Designing an antibody Fv against an SMI1/KNR4 family protein

The target is an SMI1/KNR4 family protein from Bacillales.

Target sequence (its residues carry no prefix): MWKDYLSNISVECQFQNPVTKFELQSVEDNLHVKIPAKILELYKETNGVFGHYGISYIWSTEQMIRENLFARNLHNNMDNFLFISDAGNGDLFGYSFVDGMQQNECIYCWNHEDGRVKIISPSLEEFLKGWILGEISI

Starting Fv (heavy chain H:, light chain L:, each numbered sequentially): VH: QVQLLQSGAELVRPGSSVKISCKASGYTFTVSPMHWVKQRPGQGLEWIGQINPESGETHYNGNFRDKATLTADKSSSTAYMHLSSLTSEDSAVYFCARVSREYKGFAYWGQGTLVTVSA VL: DIQMTQSPASLSVSVGETVTITCRASENILGVLIWYQQKQGKSPQLLVYATSNLADGVPSRFSGSGSGTQYSLKINSLQSEDFGSYYCQHFVNKLFTFGAGTKLEIK

Backbone model:
């Protein structure tokens, strides 16, 4: 489902092997979160979604752990998010989280220059479509 | 461009205190923490602590908890480190440093402030 | 608290040689490791972040690798401007730790 959806958006999308049970548990253990249902669906098909020149549309589990640990340790007030991707310029995309639980289905953008957060998409599907096609302005 | 400009060298006596400044420019001061790092002559780097300039929240290396006090002034975009009860062990260069999101490490460093504690 | 053991403490090598510096953590650090270069009398400069990603402007003769508790910085075909000190760094729970450093000197 996810691979078909994304391949219909861009034939340049690159996929990996599905996330293993151990990899999934590692995310939840190291970040103290319950993984969003839509991300879990995607991870059952592929451990991340990538494009040309090393662009990450959705991080692998290893990237997700590392990048969220970086954000939480290096920037202010990052405990209320689970980031799933980056814009390549320092901006981060992710979900709003409270006490390890997703708050809604919206995708937020954290701005690295001023720390502001805004909703950029109502869902993961719309986010990926807009981001892969270059239609999201940040 | 991001710049971190530190106050000048200090020559002080044992038992006294010193306050070092780090003035930030070229970015929104409150967006990321300011870090402080100690380097004794011929020695390695030692992390002292960090301050969130927006909230004033601090985190310290345990070795510096009774030595260093970090503050920040948002209106002047300046971070400060106060070192108390100085001894010869405190003679060092002190750096301020800031993380760049793009490089995910201390990408911006002040020029260093030499503190010399001499009888 | 995670201890970082960096080795060697110093190394005397010639231009054109290949150098490997290691950093060992007391527990799994999940690839959260950074490398800095510091030339005599200068502020440190970021070389490598997240184990293997080169900072902008860092020559491709530098590479980082590792996982779990063991990490390395490799310099292929060493140049005269590469001499100086090298530090690894890890962080967790808003606390930061540098390795003790490796001084790279001309033989």
């Amino acid at each position: 489902m996810w691979k078909d959806y994304l391949s219909n958006i861009s034939v340049e999308c690159q996929f990996q092997n599905p996330v293993t049970k151990f990899e999934l548990q590692s995310v939840e253990d190291n970040l103290h979160v319950k993984i969003p249902a839509k991300i879990l669906e995607l991870y059952k098909e592929t451990n991340g979604v990538f494009g040309h020149y090393g662009i990450s549309y959705i991080w692998s589990t290893e990237q997700m752990i590392r990048e969220n640990l970086f954000a939480r340790n290096l920037h202010n007030n990052m405990d209320n998010f689970l980031f799933i991707s980056d814009a390549g310029n320092g901006d981060l995309f992710g979900y709003s989280f409270v006490d390890g639980m997703q708050q809604n289905e919206c995708i937020y953008c954290w701005n690295h220059e001023d720390g502001r957060v805004k909703i950029i998409s109502p869902s993961l599907e719309e986010f990926l479509k807009g981001w892969i096609l270059g239609e999201i302005s940040i | 461009q991001v710049q971190l400009l530190q106050s000048g060298a200090e020559l002080v006596r044992p038992g006294s205190s010193v306050k070092i400044s780090c003035k930030a420019s070229g970015y929104t001061f409150t967006v990321s923490p300011m870090h402080w790092v100690k380097q004794r002559p011929g020695q390695g780097l030692e992390w002292i602590g960090q301050i969130n300039p927006e909230s004033g929240e601090t985190h310290y290396n345990g070795n510096f908890r009774d030595k260093a006090t970090l503050t920040a002034d948002k209106s002047s975009s300046t971070a400060y480190m106060h070192l108390s009860s100085l001894t010869s062990e405190d003679s060092a260069v002190y750096f301020c440093a800031r993380v760049s999101r793009e490089y995910k490490g201390f990408a911006y460093w002040g020029q260093g402030t030499l503190v010399t504690v001499s009888a | 608290d995670i201890q970082m053991t960096q080795s060697p403490a110093s190394l005397s090598v010639s231009v054109g040689e290949t150098v490997t510096i290691t950093c060992r953590a007391s527990e799994n650090i999940l690839g959260v490791l950074i490398w800095y270069q510091q030339k005599q009398g200068k502020s440190p400069q970021l070389l490598v972040y997240a184990t293997s990603n080169l900072a902008d402007g860092v020559p491709s003769r530098f590479s980082g690798s590792g996982s779990g508790t063991q990490y390395s910085l490799k310099i292929n075909s060493l140049q005269s401007e590469d001499f100086g000190s090298y530090y690894c760094q890890h962080f967790v729970n808003k606390l930061f730790t540098f390795g003790a450093g490796t001084k790279l000197e001309i033989k």

Every structure and outcome here is predicted by computer, and none has been tested experimentally.

H:Asn52, in CDR-H2, rests against target Asn76 and hydrogen bonds to it. Is H:N52I predicted to reduce the binder's affinity for the target?

Prediction: Yes, it reduces it, and the starting Fv remains the working design. The model cannot place the variant reliably. Isoleucine has no polar side-chain group, so the missing hydrogen bond may be the cost in this setting.

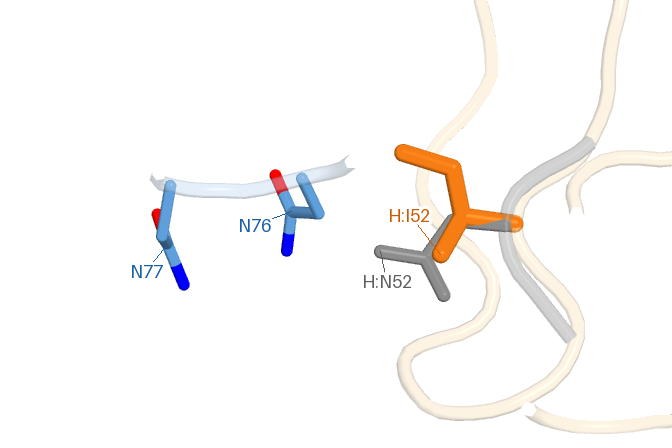
H:N52I near target Asn76 and Asn77, with the old side chain gray, the new one orange and target residues blue. Only one of the repeated predictions is pictured each time, with dashes for its possible hydrogen bonds; the text follows the consensus of the predictions, so the two can differ.

H:Pro33 contacts target Leu74, His75 and Asn76. In CDR-L3, L:Phe91 covers Phe70, Asn73 and Leu74, while L:Phe96 meets Leu74. Are H:P33E, L:F91L and L:F96Y together expected to leave binding intact?

Prediction: No, they impair it, and are dropped. No dependable binding arrangement emerges. Charge, a smaller side chain and a hydroxyl all arrive around hydrophobic Leu74, and any of them could be responsible.

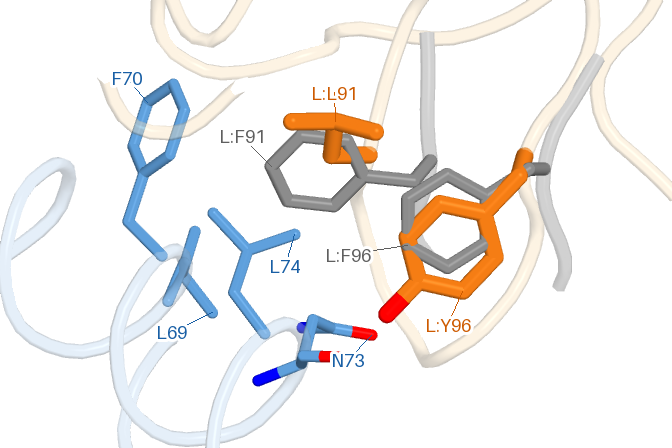
L:F91L and L:F96Y laid onto the earlier design's pose, beside target Leu69, Phe70, Asn73 and Leu74.

L:F91W alone enlarges the ring that lies against target Phe70, Asn73 and Leu74. Is this variant predicted to improve on the working design?

Prediction: No, it is a step backward and is set aside. Its position on the target is uncertain. Tryptophan is still aromatic, so the likely difficulty is fitting its bulk against the helix.

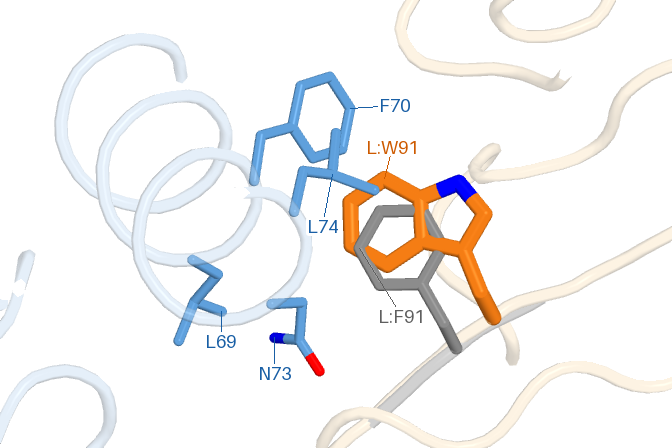
L:F91W with target Leu69, Phe70, Asn73 and Leu74.

L:Val32, in CDR-L1, sits against target Leu69 and Phe70. Does L:V32D reduce the modelled affinity?

Prediction: Yes, it does, so valine stays. The model finds no convincing complex. Burying a carboxylate against hydrophobic side chains would cost it its water, which probably explains the loss.

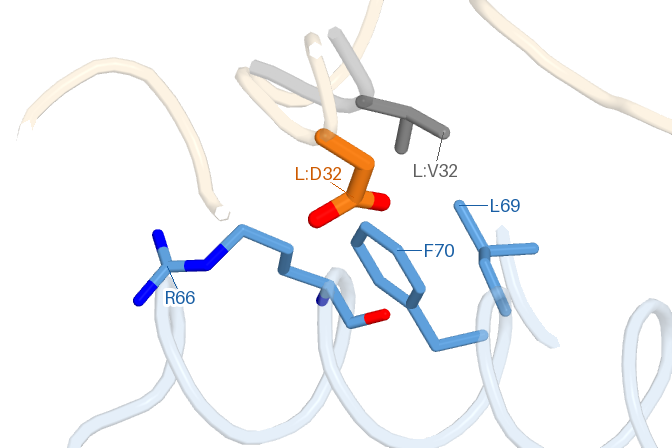
L:V32D laid onto the earlier design's pose, near target Arg66, Leu69 and Phe70.

L:Asn93 hydrogen bonds through its backbone to target Asn73. Does L:N93P leave predicted binding intact?

Prediction: No, it impairs binding and is discarded. The variant has no well-defined placement. Proline lacks a backbone NH and restricts loop shape, and either could disturb the way CDR-L3 meets Asn73.

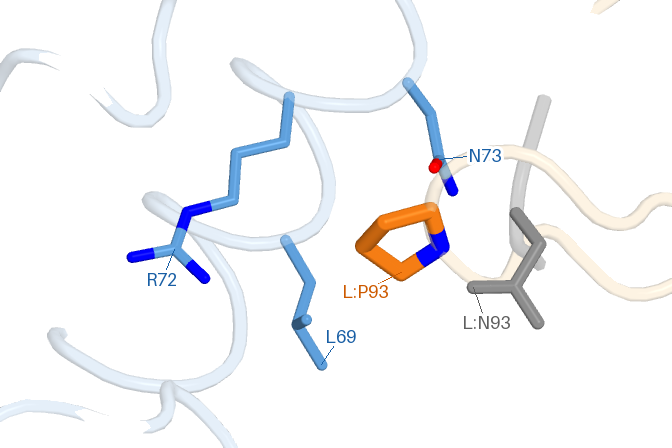
L:N93P beside target Leu69, Arg72 and Asn73.

H:Thr28, in CDR-H1, grazes target Glu113 and Asp114. H:Arg101, in CDR-H3, lies against His75, Trp110 and His112, and L:Val32 against Leu69 and Phe70. Is the variant with H:T28Y, H:R101K and L:V32L predicted to be an improvement?

Prediction: Yes, and it becomes the working design. H:Tyr28 rests on Asp114, H:Lys101 keeps only His112, and L:Leu32 reaches Arg66 as well as Leu69 and Phe70. Leucine's longer reach may help, but this comparison cannot separate the changes.

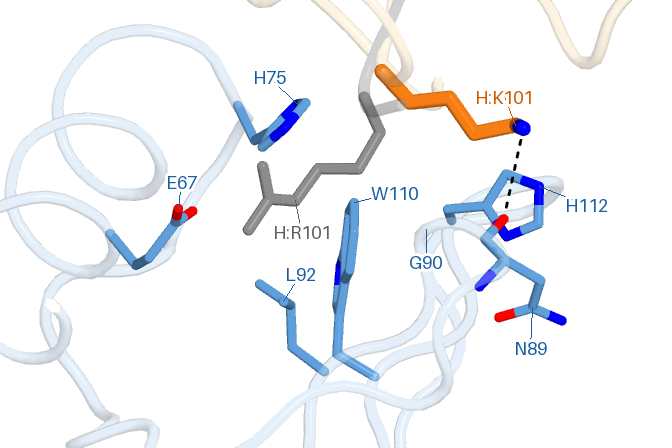
H:R101K among target Glu67, His75, Asn89, Gly90, Leu92, Trp110 and His112.

H:Tyr28 now leans on target Asp114. Is the reversal H:Y28T expected to reduce affinity?

Prediction: No, it raises it, and is carried forward. Threonine again only brushes Glu113 and Asp114, so the contacts do not explain the gain. Tyrosine appears dispensable, which leaves the earlier improvement to H:R101K, L:V32L or both.

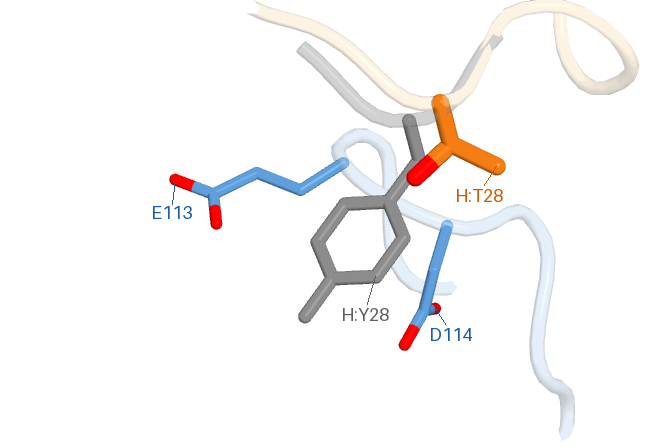
H:Y28T beside target Glu113 and Asp114.

L:Ala50, in CDR-L2, touches target Phe70. L:Phe91 covers Phe70, Asn73 and Leu74, and the backbone of L:Asn93 bonds to Asn73. Do L:A50V, L:F91D and L:N93S leave modelled binding intact?

Prediction: No, they impair it severely, and none is kept. The Fv cannot be positioned with any certainty. Trading an aromatic ring for a charge between Phe70 and Leu74 is a plausible cause, though the other changes may contribute.

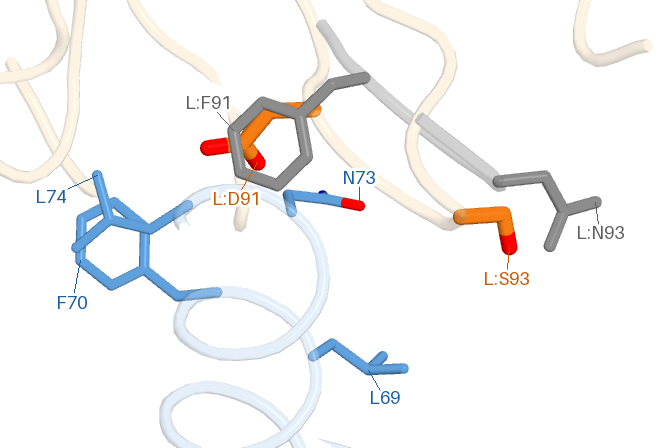
L:F91D and L:N93S with target Leu69, Phe70, Asn73 and Leu74.

L:Leu32 spans target Arg66, Leu69 and Phe70. Is the shorter L:L32V predicted to improve on the working design?

Prediction: No, it is a large step backward, so leucine stays. No trustworthy complex forms in the model. The starting Fv docks with valine here but has H:Arg101, so leucine's extra reach may matter particularly when H:Lys101 is present.

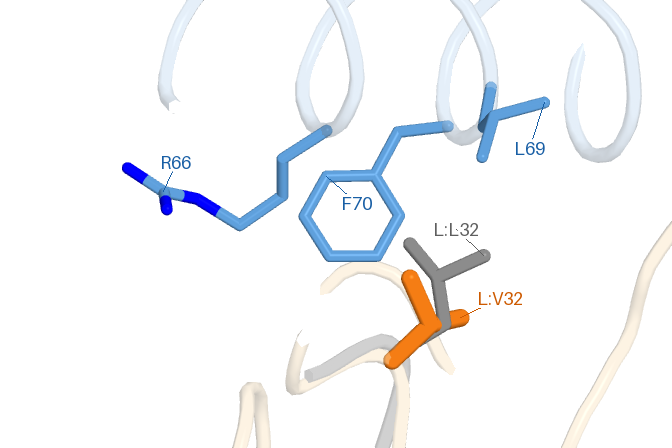
L:L32V against target Arg66, Leu69 and Phe70.

H:Thr28 skims target Glu113 and Asp114, H:Asn52 hydrogen bonds to Asn76, and L:Ile34 makes faint contact with Phe70. Do H:T28V, H:N52M and L:I34T reduce the predicted affinity?

Prediction: Yes, sharply, and the working design stands. The binding arrangement is unresolved. Methionine cannot replace asparagine's hydrogen bond, and threonine adds polarity near Phe70, but no single change can be blamed.

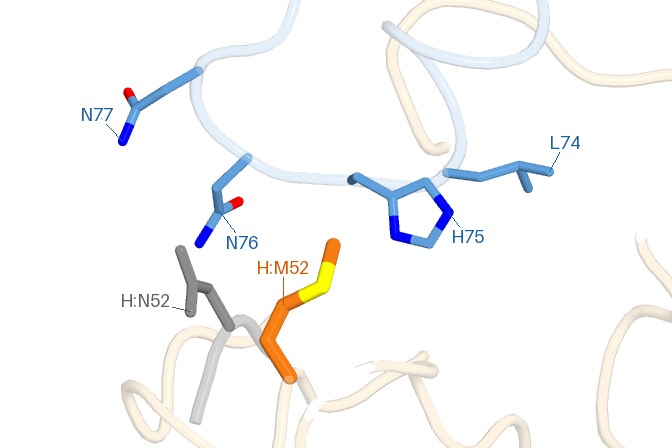
H:N52M near target Leu74, His75, Asn76 and Asn77.

H:Lys101 contacts target His112 and forms a salt bridge with Glu113. Is H:K101M expected to leave binding intact?

Prediction: Yes, and it improves it, giving a new working design. Methionine nestles among Ala71, His75, Leu92, Trp110 and His112, and its backbone hydrogen bonds to His75. A flexible, uncharged side chain seems to gain more by filling this largely hydrophobic pocket than it loses with the salt bridge.

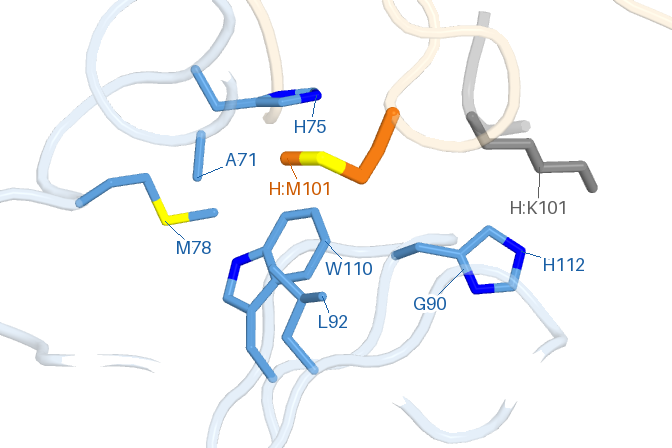
H:K101M among target Ala71, His75, Met78, Gly90, Leu92, Trp110 and His112.

H:Val31 rests on target Asp114, L:Ile34 grazes Phe70, and L:Phe91 covers Phe70, Asn73 and Leu74. Is the variant combining H:V31R, L:I34N and L:F91Y predicted to be an improvement?

Prediction: No, it is a step backward and is not retained. H:Arg31 keeps Asp114 and adds a backbone hydrogen bond to His75, L:Tyr91 keeps phenylalanine's partners, and L:Asn34 has no lasting contact. Nearby, H:Met101 and H:Lys104 gain Leu74, while H:Pro33 loses it and H:Met101 loses Leu92. Added polarity around Phe70 may be unfavorable, though the cause is not isolated.

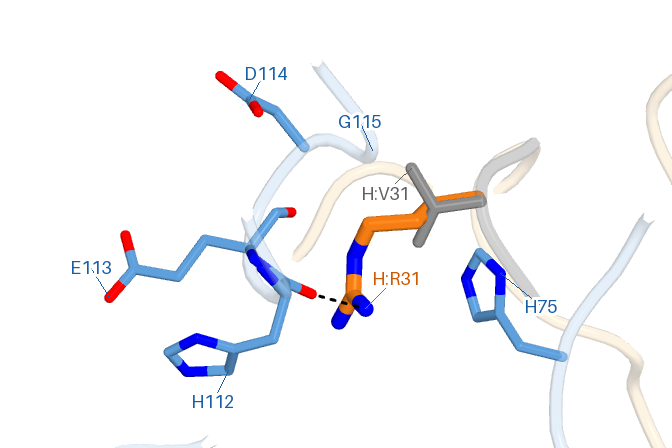
H:V31R with target His75, His112, Glu113, Asp114 and Gly115.

H:Ser100 lightly touches target His75, and L:Leu30 brushes Asn30 and Leu69. Do H:S100R and L:L30I reduce the computed affinity?

Prediction: Yes, they reduce it, and both are dropped. L:Ile30 settles against Leu69, while H:Arg100 finds no consistent partner. A bulky, unpaired charge next to H:Met101 could be a liability, but these small contact shifts explain little.

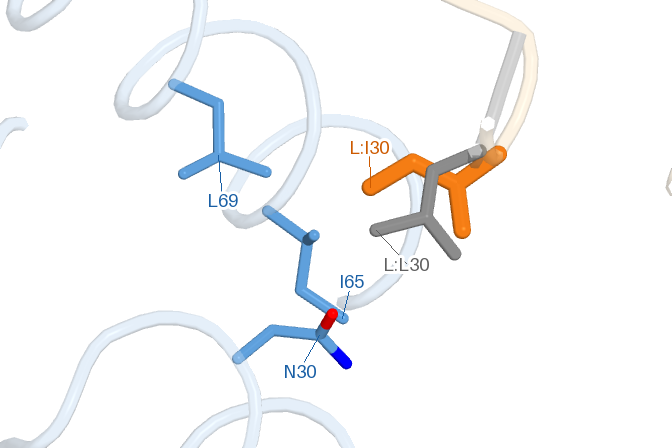
L:L30I near target Asn30, Ile65 and Leu69.

H:Asn52 still hydrogen bonds to target Asn76, and L:Leu32 still spans Arg66, Leu69 and Phe70. Do H:N52I and L:L32V together leave predicted binding intact?

Prediction: Yes, and they improve it, so both join the working design. H:Ile52 lies against Asn76, which now hydrogen bonds to H:Glu57. L:Val32 keeps Leu69 and Phe70, H:Met101 trades Leu92 for Leu74, and H:Glu102 gains Asn89. Each change lost alone in an earlier background. Perhaps H:Met101 now anchors the Fv well enough to allow this adjustment, or the two changes suit each other.

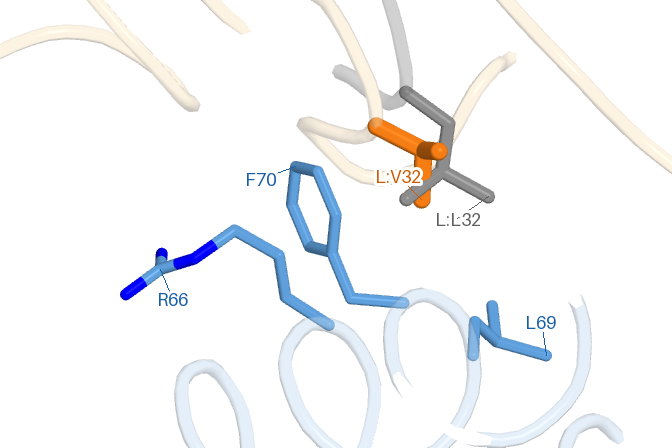
L:L32V beside target Arg66, Leu69 and Phe70.

H:Thr28 now hydrogen bonds to the backbone of target Glu113. H:Val31 contacts Glu113 and Asp114, with its backbone bonded to His75, and framework residue L:Tyr49 rests on Phe70. Is the variant with H:T28V, H:V31H and L:Y49P predicted to improve on the working design?

Prediction: Yes, an improvement, and all three are kept. H:His31 contacts His75, Trp110, Glu113, Asp114 and Gly115, and hydrogen bonds to the backbones of His112 and Gly115. H:Val28 meets Asp114, while L:Pro49 has no persistent contact. Elsewhere, H:Lys104 settles against Glu67, the backbone of L:Val92 bonds to Asn73, and L:Ala50 loses Arg66. Histidine's polar ring plausibly suits this exposed backbone, but its share of the gain is unknown.

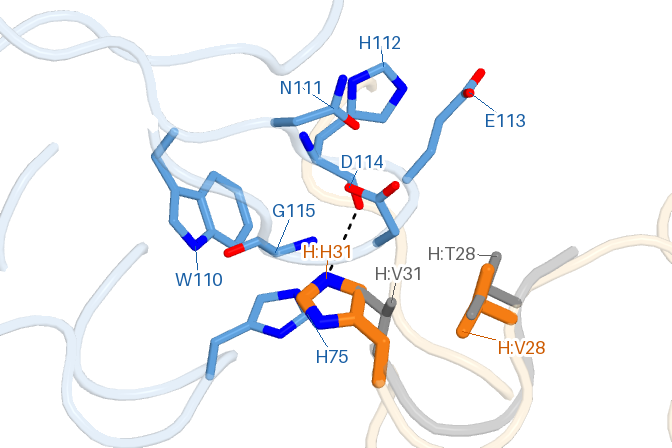
H:V31H and H:T28V with target His75, Trp110, Asn111, His112, Glu113, Asp114 and Gly115.

This variant is the best overall, with a confidently modelled interface, and is predicted to bind far better than the starting Fv. It carries H:T28V, H:V31H, H:N52I, H:R101M and L:Y49P.

Final sequence: VH: QVQLLQSGAELVRPGSSVKISCKASGYVFTHSPMHWVKQRPGQGLEWIGQIIPESGETHYNGNFRDKATLTADKSSSTAYMHLSSLTSEDSAVYFCARVSMEYKGFAYWGQGTLVTVSA VL: DIQMTQSPASLSVSVGETVTITCRASENILGVLIWYQQKQGKSPQLLVPATSNLADGVPSRFSGSGSGTQYSLKINSLQSEDFGSYYCQHFVNKLFTFGAGTKLEIK

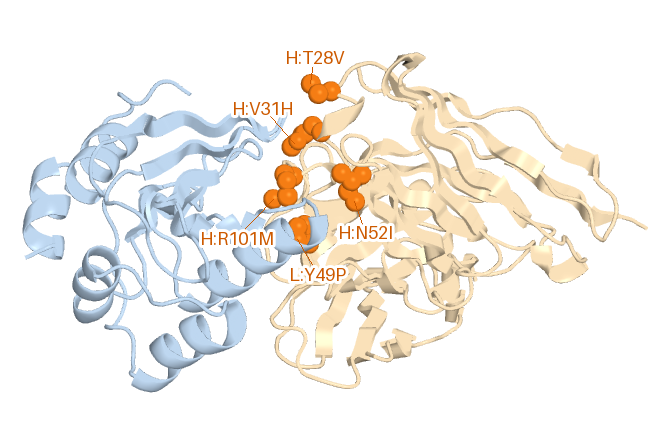
The whole final complex, with the target pale blue, the binder pale orange and side chains that differ from the start as orange spheres.

The predictions favor hydrophobic cover for the target helix at Leu69, Phe70 and Leu74: phenylalanine at L:91 and L:96, valine at H:99, and aliphatic side chains at L:30, L:32 and L:34. Whether valine or leucine serves better at L:32 depends on the rest of the design. The pocket lined by target Ala71, His75 and Trp110 favors methionine over lysine at H:101, a gain traceable to a single change.

Around this core, the favored design supplies polar partners. The CDR-L3 backbone from L:92 to L:94 bonds to target Asn73, H:Glu57 and L:Lys94 bond to Asn76, and H:Lys104 pairs with Glu67. Histidine at H:31 engages the backbone of His112 and Gly115, although it is tested only alongside other changes.

The predictions argue against aspartate at L:32, tryptophan at L:91, proline at L:93 and tyrosine at H:28. Less directly, they discourage other replacements of L:Phe91, polar residues at L:34 and arginine at H:100. They also show that a change that loses in one background can be part of a gain in another.